Engineer: The target is a polymerase beta nucleotidyltransferase domain-containing protein from unclassified Theionarchaea, possibly just one domain of it.

Target sequence: MYGSLPHFLGALLCSYHENVFNTLRLMSSGVEMDIHDIVKALNPFEAVHSIMWFGSSVRGEATEDSDIDICIIEEPGYTLKLKEKLRIIRELPEKVDVSFFHDLPLNIRQEVLQEGEIIYTKGNYYVYTLIKETDFEMVKYRRMQEEYHKEVMKRVKKRLATRR

Starting minibinder: MLSREQRRRRLARARRRLILAVRVLKAAVDDGDDDEDIEEIIEALAEALESYADYREAAGLPPLPEDMSLSQLKALANEEQAELEAEQ

Backbone model:
Amino acid sequence: MYGSLPHFLGALLCSYHENVFNTLRLMSSGVEMDIHDIVKALNPFEAVHSIMWFGSSVRGEATEDSDIDICIIEEPGYTLKLKEKLRIIRELPEKVDVSFFHDLPLNIRQEVLQEGEIIYTKGNYYVYTLIKETDFEMVKYRRMQEEYHKEVMKRVKKRLATRR
Amino acid sequence: MLSREQRRRRLARARRRLILAVRVLKAAVDDGDDDEDIEEIIEALAEALESYADYREAAGLPPLPEDMSLSQLKALANEEQAELEAEQ
Repeated sequence: MYGSLPHFLGALLCSYHENVFNTLRLMSSGVEMDIHDIVKALNPFEAVHSIMWFGSSVRGEATEDSDIDICIIEEPGYTLKLKEKLRIIRELPEKVDVSFFHDLPLNIRQEVLQEGEIIYTKGNYYVYTLIKETDFEMVKYRRMQEEYHKEVMKRVKKRLATRR
Repeated sequence: MLSREQRRRRLARARRRLILAVRVLKAAVDDGDDDEDIEEIIEALAEALESYADYREAAGLPPLPEDMSLSQLKALANEEQAELEAEQ
């Protein structure tokens, strides 16, 4: 595995660099105790693969009273039932707004992955797979929306041509 | 001290959690879950109700009736969702 040291080392440093920066941001944000407590409360659940911290607090726009936006990325192949979601939500303070990744609309899923921070993960590979899949789906979605809008405008032009 | 936007978010979140607890309880009763599981869900429902009642009071909404059935809780939560959406 060490045949190409710069390539392998780059991947290692990227992962290490992200972890160090995430730790420093958590320590400096004024929400550092709540984020650590969130991870500790949630990581025992088998259904939790990764925890994303996102929204205004990650962007440094939050005040001390601001809500903390958390997205749970479900374990792949795990069917998360409503009872389990209820149990997970009960472990967290009311200021923590919990979302489940696969319940979110596509555009919000992309926001979580692009602008959010990984504060817990069982492995980075799955998260990177979700990033790639979600970006691909967004390209398809935008193309379909453009085709729909073109069809709507064809119908509008047809109606205007009939003296409406 | 919470802003008006933060109170609105927390009211909506408390409402969503109440709806979830009601759905979980109904499913557990319908499925014949054991008494230990149902008791856990009832405790979660009581917590969700208390939180929702607190945020309703903070928002100036009428207090919840004390003796509500599962059906009444679901209906009230759905009615409150419609009011919140109309106020947007």

Analyst: Every structure and binding effect here is inferred by computation, not observed.

Engineer: The first mutant changes the binder from L to Y at position 2, R to M at 9, V to L at 24 and D to S at 33. What did those residues touch?

Analyst: L2 grazed target D65, and R9 formed salt bridges with target D67, D69 and D97. V24 packed against target L82, K83 and L86, and D33 paired with K83. Predicted affinity is far lower, with no reliable complex. Lost charge pairs or crowding at 24 could be responsible.

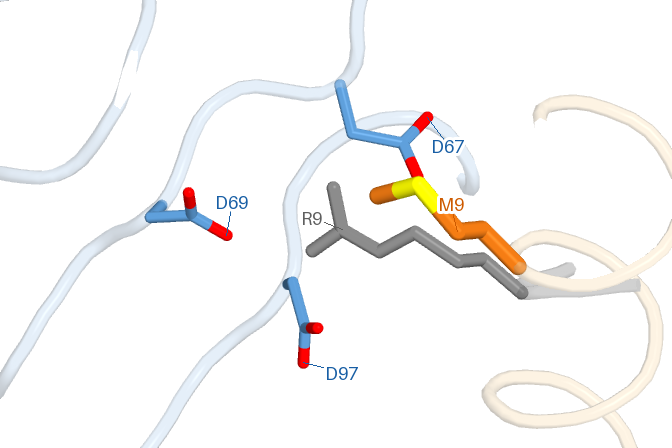
R to M at position 9, overlaid on the parent's pose near target D67, D69 and D97, with the old side chain gray, the new one orange and target residues blue. Only one of the repeated predictions is pictured each time, with dashes for its possible hydrogen bonds; the description keeps to bonds found in a majority of the models.

Engineer: What about L to G at position 20, with M to L at 68?

Analyst: L20, in the binder's first helix, lay against target L82, K85 and L86; loop residue M68 had no stable contact. The mutant badly underperforms in silico and finds no convincing placement. Glycine removes a hydrophobic side chain and destabilizes helices, making it the likelier cause.

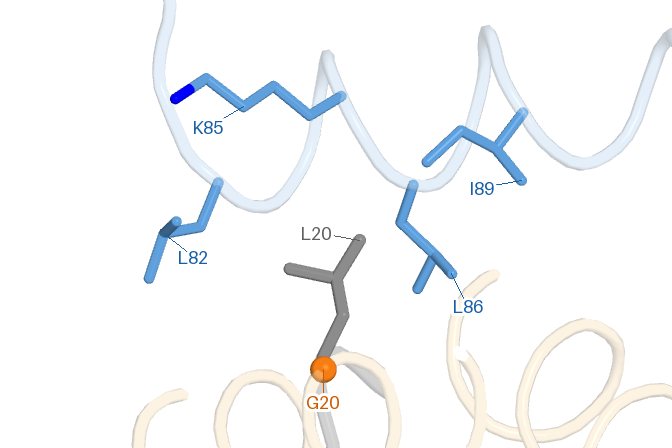
L to G at position 20, overlaid on the parent's pose near target L82, K85, L86 and I89.

Engineer: Next come L to Y at position 2, Q to E at 6, R to Y at 23 and E to F at 40.

Analyst: L2 brushed target D65, whose backbone Q6 hydrogen-bonded. R23 rested on target L82, and E40 paired with target R87. This is a large predicted loss, leaving the binding mode uncertain. Possibly E6 repels the acidic loop, while F40 gives up a salt bridge.

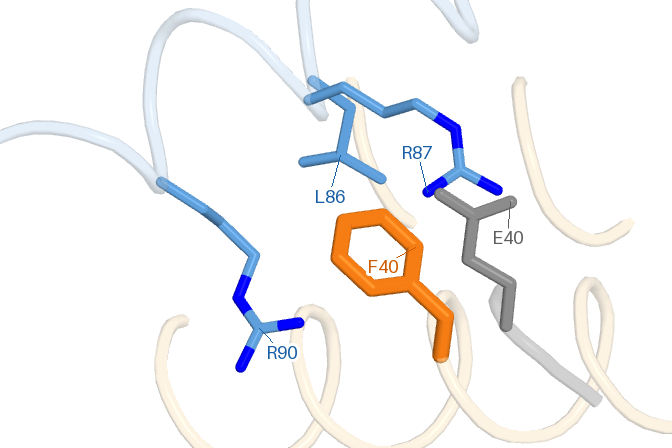
E to F at position 40, with target L86, R87 and R90.

Engineer: And A to E at position 27, with D to E at 31?

Analyst: Both sit late in the binder's first helix, and neither touched the target consistently. The mutant outperforms in silico and becomes the parent. E27 only skims target L82 and E31 has no lasting partner, so contacts explain little. Extra negative charge may suit the nearby target lysines.

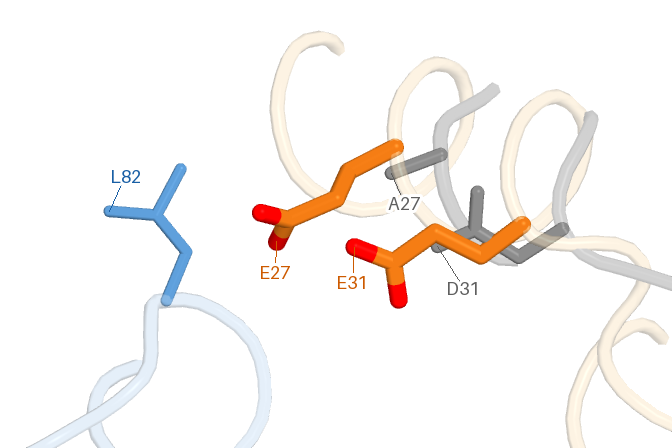
A to E at position 27 and D to E at 31, with target L82.

Engineer: On that parent, take Q to E at position 6, E to H at 27, D to K at 33 and D to R at 37.

Analyst: Q6 lightly touched target T63, D65 and S66, and E27 grazed L82. D33 paired with target K83, and D37 with K83 and R87. The set is predicted to be very harmful, and no dependable complex emerges. The charge reversals at 33 and 37 probably turn attraction into repulsion.

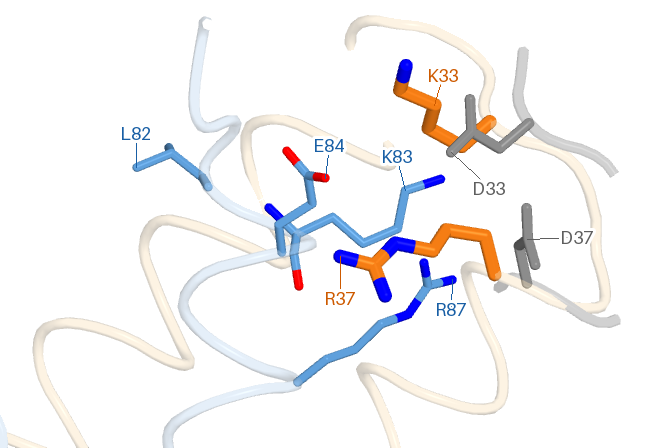
D to R at position 37 and D to K at 33, overlaid on the parent's pose near target L82, K83, E84 and R87.

Engineer: How do R to E at position 13 and A to E at 44 fare?

Analyst: R13 bridged to target D67 and D97 and hydrogen-bonded the backbone of E94. A44, in the binder's second helix, sat against target L86 and R90. Predicted affinity falls sharply, without a trustworthy pose. E13 would face other acids, and E44 would press a charge against leucine; either could hurt.

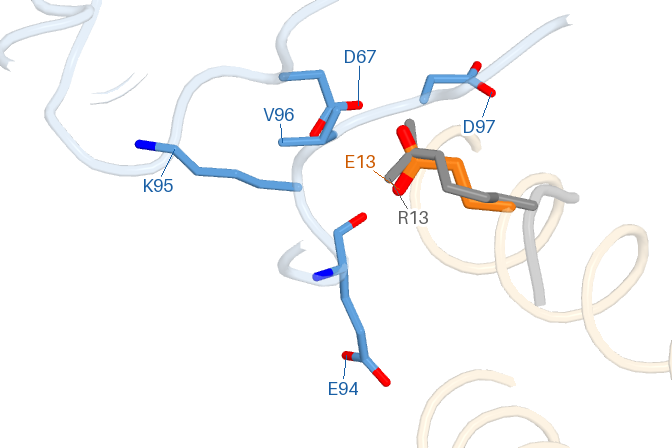
R to E at position 13, overlaid on the parent's pose near target D67, E94, K95, V96 and D97.

Engineer: What happens with A to L at position 21 alone?

Analyst: The binder's alanine nestled against target L86. The predicted loss is large, and the binder has no clear docking position. Leucine keeps the hydrophobic character, so the likely problem is too little room.

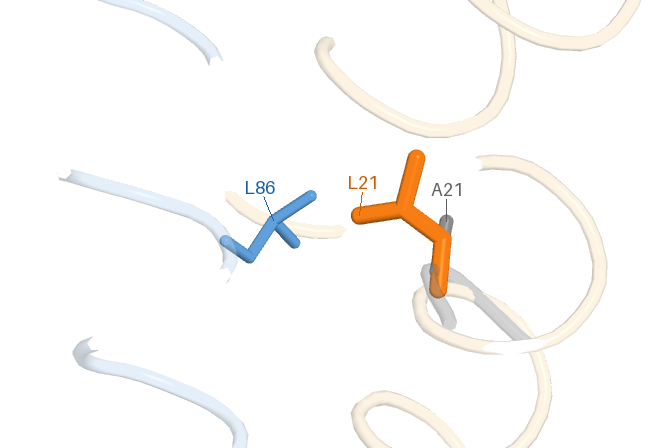
A to L at position 21, overlaid on the parent's pose near target L86.

Engineer: Consider R to S at position 9, E to R at 43, E to L at 47 and Y to R at 55.

Analyst: R9 paired with target D67. E43 grazed target R90, E47 formed a salt bridge with it, and Y55 hydrogen-bonded target E94. The mutant underperforms heavily in silico, and its pose shifts. S9 hydrogen-bonds D67, R55 pairs with E94, R43 still grazes R90, and L47 brushes target L24 and M27. Binder E40 picks up R90, but D37 loses R87. The altered charges may favor a different, poorer fit.

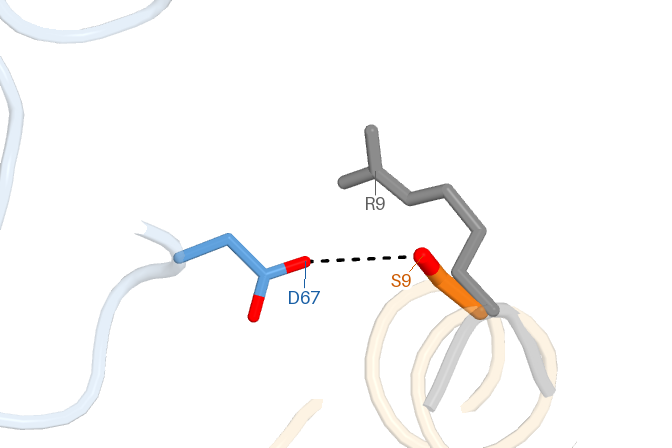
R to S at position 9 beside target D67, with the parent overlaid on the mutant's pose.

Engineer: Now L to N at position 2, R to V at 17, L to Q at 20 and E to K at 40.

Analyst: L2 skimmed target D65. R17 lay on target I89 and hydrogen-bonded the V96 backbone, L20 covered L82, K85 and L86, and E40 paired with R87. Predicted affinity is much lower, with no credible arrangement. Valine cannot make R17's side-chain bond, glutamine puts polarity on a greasy patch, and lysine likely repels R87.

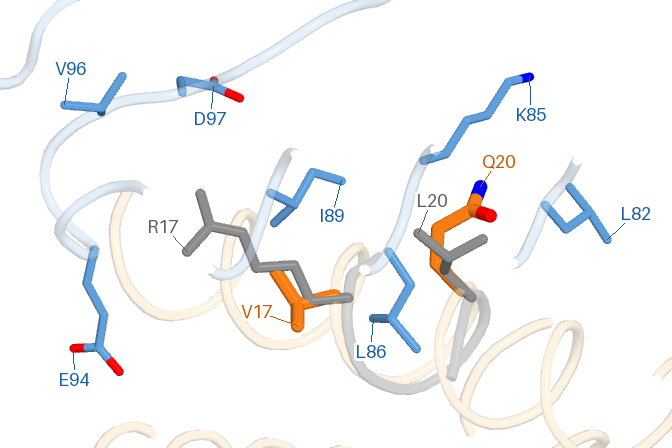
R to V at position 17 and L to Q at 20, overlaid on the parent's pose near target L82, K85, L86, I89, E94, V96 and D97.

Engineer: What of R to Q at position 10, E to A at 27, S to T at 51 and E to R at 87?

Analyst: R10 paired with target D67, hydrogen-bonded the D65 backbone and packed on K95. E27 grazed target L82, S51 hydrogen-bonded target E94, and binder E87 had no regular partner. Together they are predicted to be strongly harmful. Q10 and T51 make only glancing contact with D67 and E94, and positions 27 and 87 make none that lasts. Binder R13 trades target D97 for E94. Weaker polar anchoring is a plausible cause.

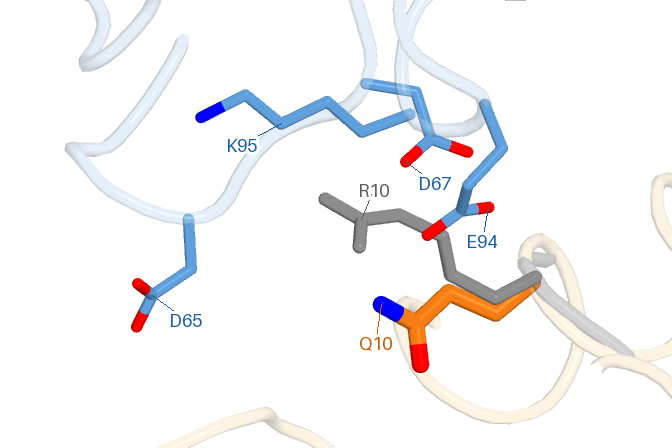
R to Q at position 10, with target D65, D67, E94 and K95.

Engineer: Suppose we have R to D at position 9 and L to V at 20.

Analyst: R9 paired with target D67, and L20 packed against target L82, K85 and L86. A large predicted loss follows, with no well-defined complex. Aspartate probably repels the acidic patch, while valine is shorter than leucine and less comfortable in a helix.

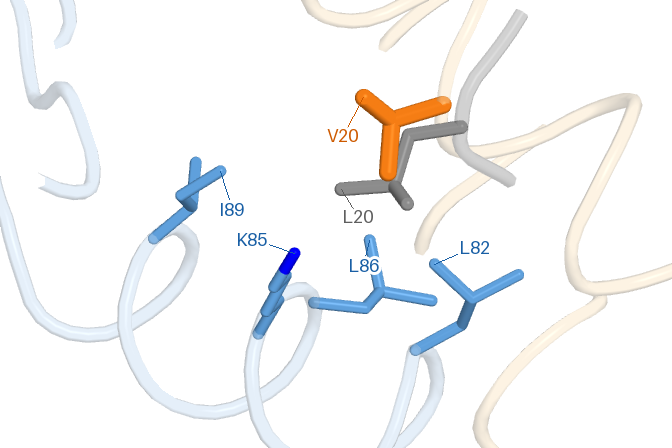
L to V at position 20, overlaid on the parent's pose near target L82, K85, L86 and I89.

Engineer: And V to A at position 24 by itself?

Analyst: The binder's valine touched target L82, K83 and L86. The change is predicted to be helpful and is carried forward. Alanine keeps L82 and L86, while binder E27 now packs on L82 and hydrogen-bonds its backbone. A smaller side chain may let the helices settle closer, consistent with leucine here appearing in a mutant that underperformed.

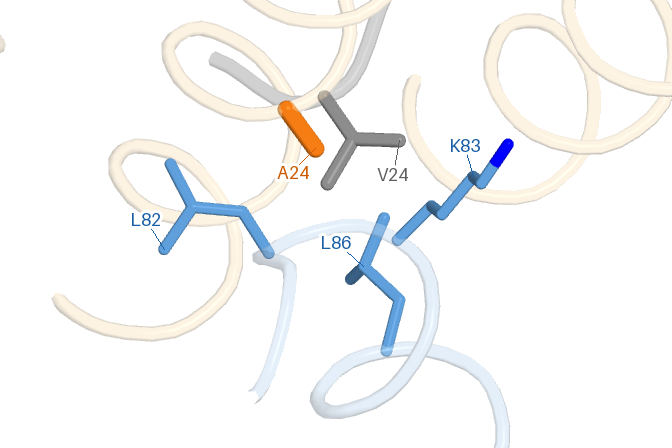
V to A at position 24, with target L82, K83 and L86.

Engineer: Next are S to T at position 3, R to I at 7, R to Y at 13 and A to M at 44.

Analyst: S3 and R7 made no stable contact. R13 engaged target D67, D97 and the E94 backbone, and A44 touched target L86 and R90. This is a predicted gain, and the mutant becomes the parent. Y13 packs on target D97 and V98 and hydrogen-bonds the V98 backbone. M44 adds R87, while T3 and I7 stay uninvolved. Binder R17 swaps target V96 for a salt bridge with E94, and binder E43 pairs with R90. Broader packing at 13 and 44 may outweigh the lost charge pairs, though neither change is isolated.

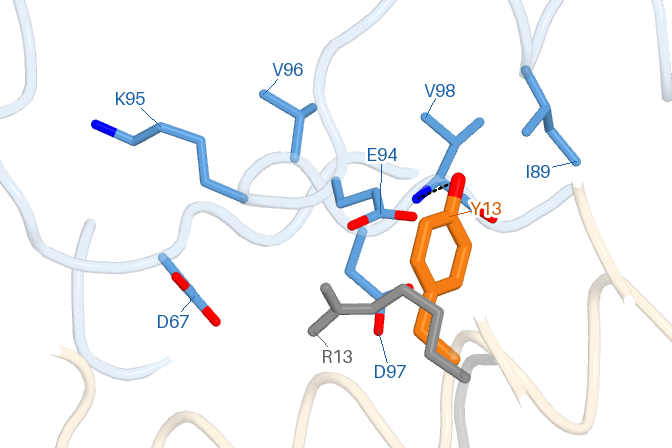
R to Y at position 13, with target D67, I89, E94, K95, V96, D97 and V98.

Engineer: Then R to A at position 9, R to E at 10, Y to R at 13 and E to D at 66?

Analyst: R9 paired with target D69. R10 paired with target D67 and leaned on K95, Y13 covered D97 and V98, and E66 had no steady partner. The mutant falls far below the parent in predicted affinity. A9 and E10 lose their contacts, and D66 gains none. R13 regains D67 and the E94 backbone, but binder R17 and Y55 lose their bonds to E94. Since arginine at 13 served earlier parents, positions 9 and 10 are the stronger suspects.

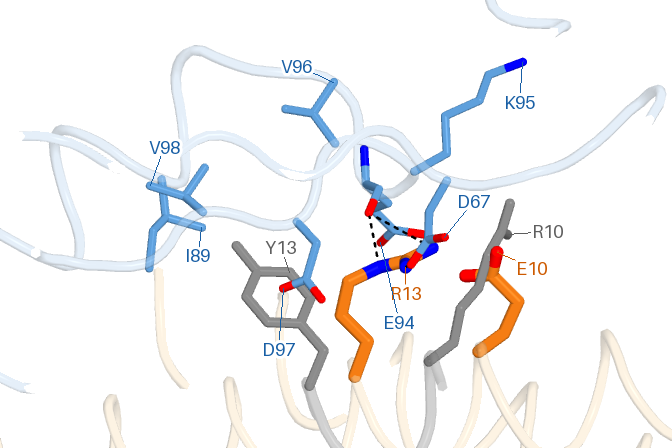
Y to R at position 13 and R to E at 10, with target D67, I89, E94, K95, V96, D97 and V98.

Engineer: How about R to M at position 17, R to L at 23, E to A at 43 and S to G at 51?

Analyst: R17 lay on target I89 and paired with E94, which S51 hydrogen-bonded. R23 rested on target L82, and E43 paired with target R90. In silico, this underperforms by a wide margin. M17 packs on L86 and I89, but L23 hardly reaches L82, and A43 and G51 lose contact. Binder R9 also loses target D69. The new packing apparently cannot replace the polar bonds.

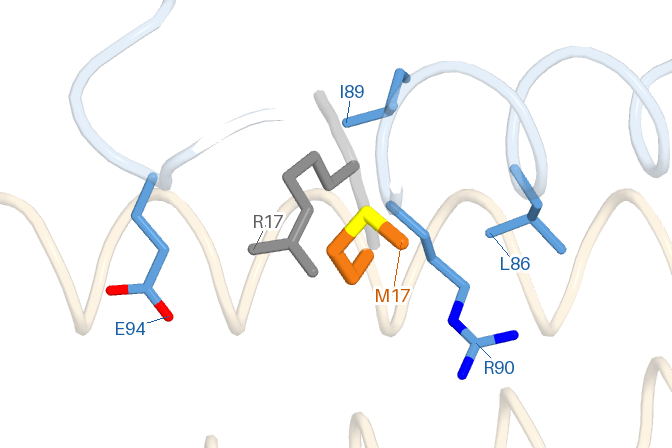
R to M at position 17, with target L86, I89, R90 and E94.

Engineer: What does A to P at position 21 do?

Analyst: That alanine sat mid-helix against target L86. Proline is predicted to be very harmful, leaving no reliable pose. It lacks the backbone hydrogen a helix needs and probably distorts this tight spot.

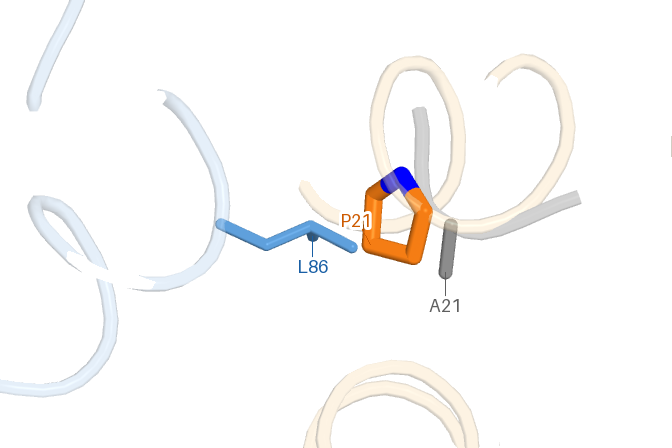
A to P at position 21, overlaid on the parent's pose near target L86.

Engineer: And E to L at position 47 on its own?

Analyst: E47 formed a salt bridge with target R90. The change is predicted to be harmless but brings no gain, so the parent stays. L47 has no lasting contact, and binder E43 also loses R90, but E40 picks it up, perhaps compensating. This suggests L47 alone did not cause the loss in the earlier mutant carrying it.

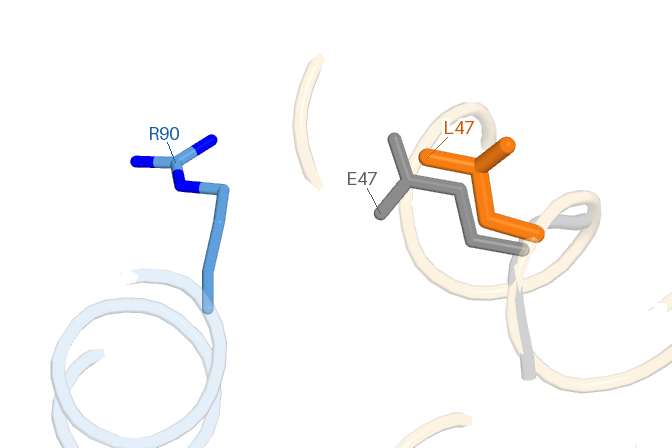
E to L at position 47, with target R90.

Engineer: Which design is best overall?

Analyst: The current parent, carrying T3, I7, Y13, A24, E27, E31 and M44. It far outperforms the start in silico, with a confidently predicted interface.

Final sequence: MLTREQIRRRLAYARRRLILAVRALKEAVDEGDDDEDIEEIIEMLAEALESYADYREAAGLPPLPEDMSLSQLKALANEEQAELEAEQ

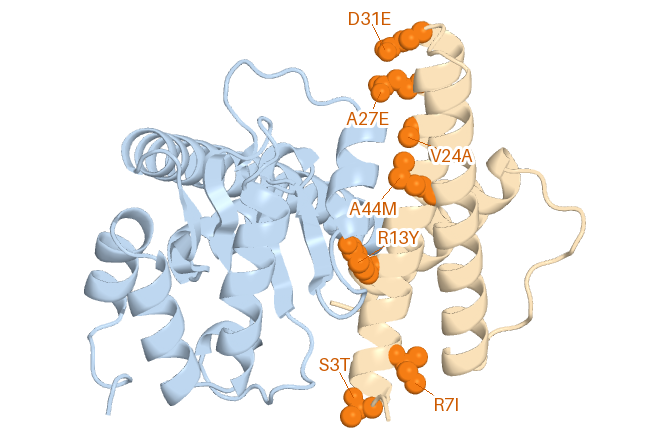
The final complex, with the target pale blue, the binder pale orange and side chains that differ from the start as orange spheres.

Engineer: What does this target want from a binder?

Analyst: The predictions favor a hydrophobic center on the target helix bearing L82 and L86. That means binder leucine at 20 and small residues at 21 and 24, with methionine accommodated at 44.

On one side, they favor binder arginines at 9, 10, 16 and 17, facing target D69, D67, D97 and E94 respectively. Tyrosine at 13 fits against target D97 and V98, and binder S51 and Y55 hydrogen-bond E94. On the other side, they favor binder acids at 31, 33, 37, 40 and 43, facing target K81, K83, R87 and R90. The acid at 47 appears dispensable.

They disfavor bulk or proline at 21, shorter or polar residues at 20, and charge reversals on either side. The evidence is cleanest at 21, 24 and 47, where changes came singly; the rest is inferred from contacts and combined changes.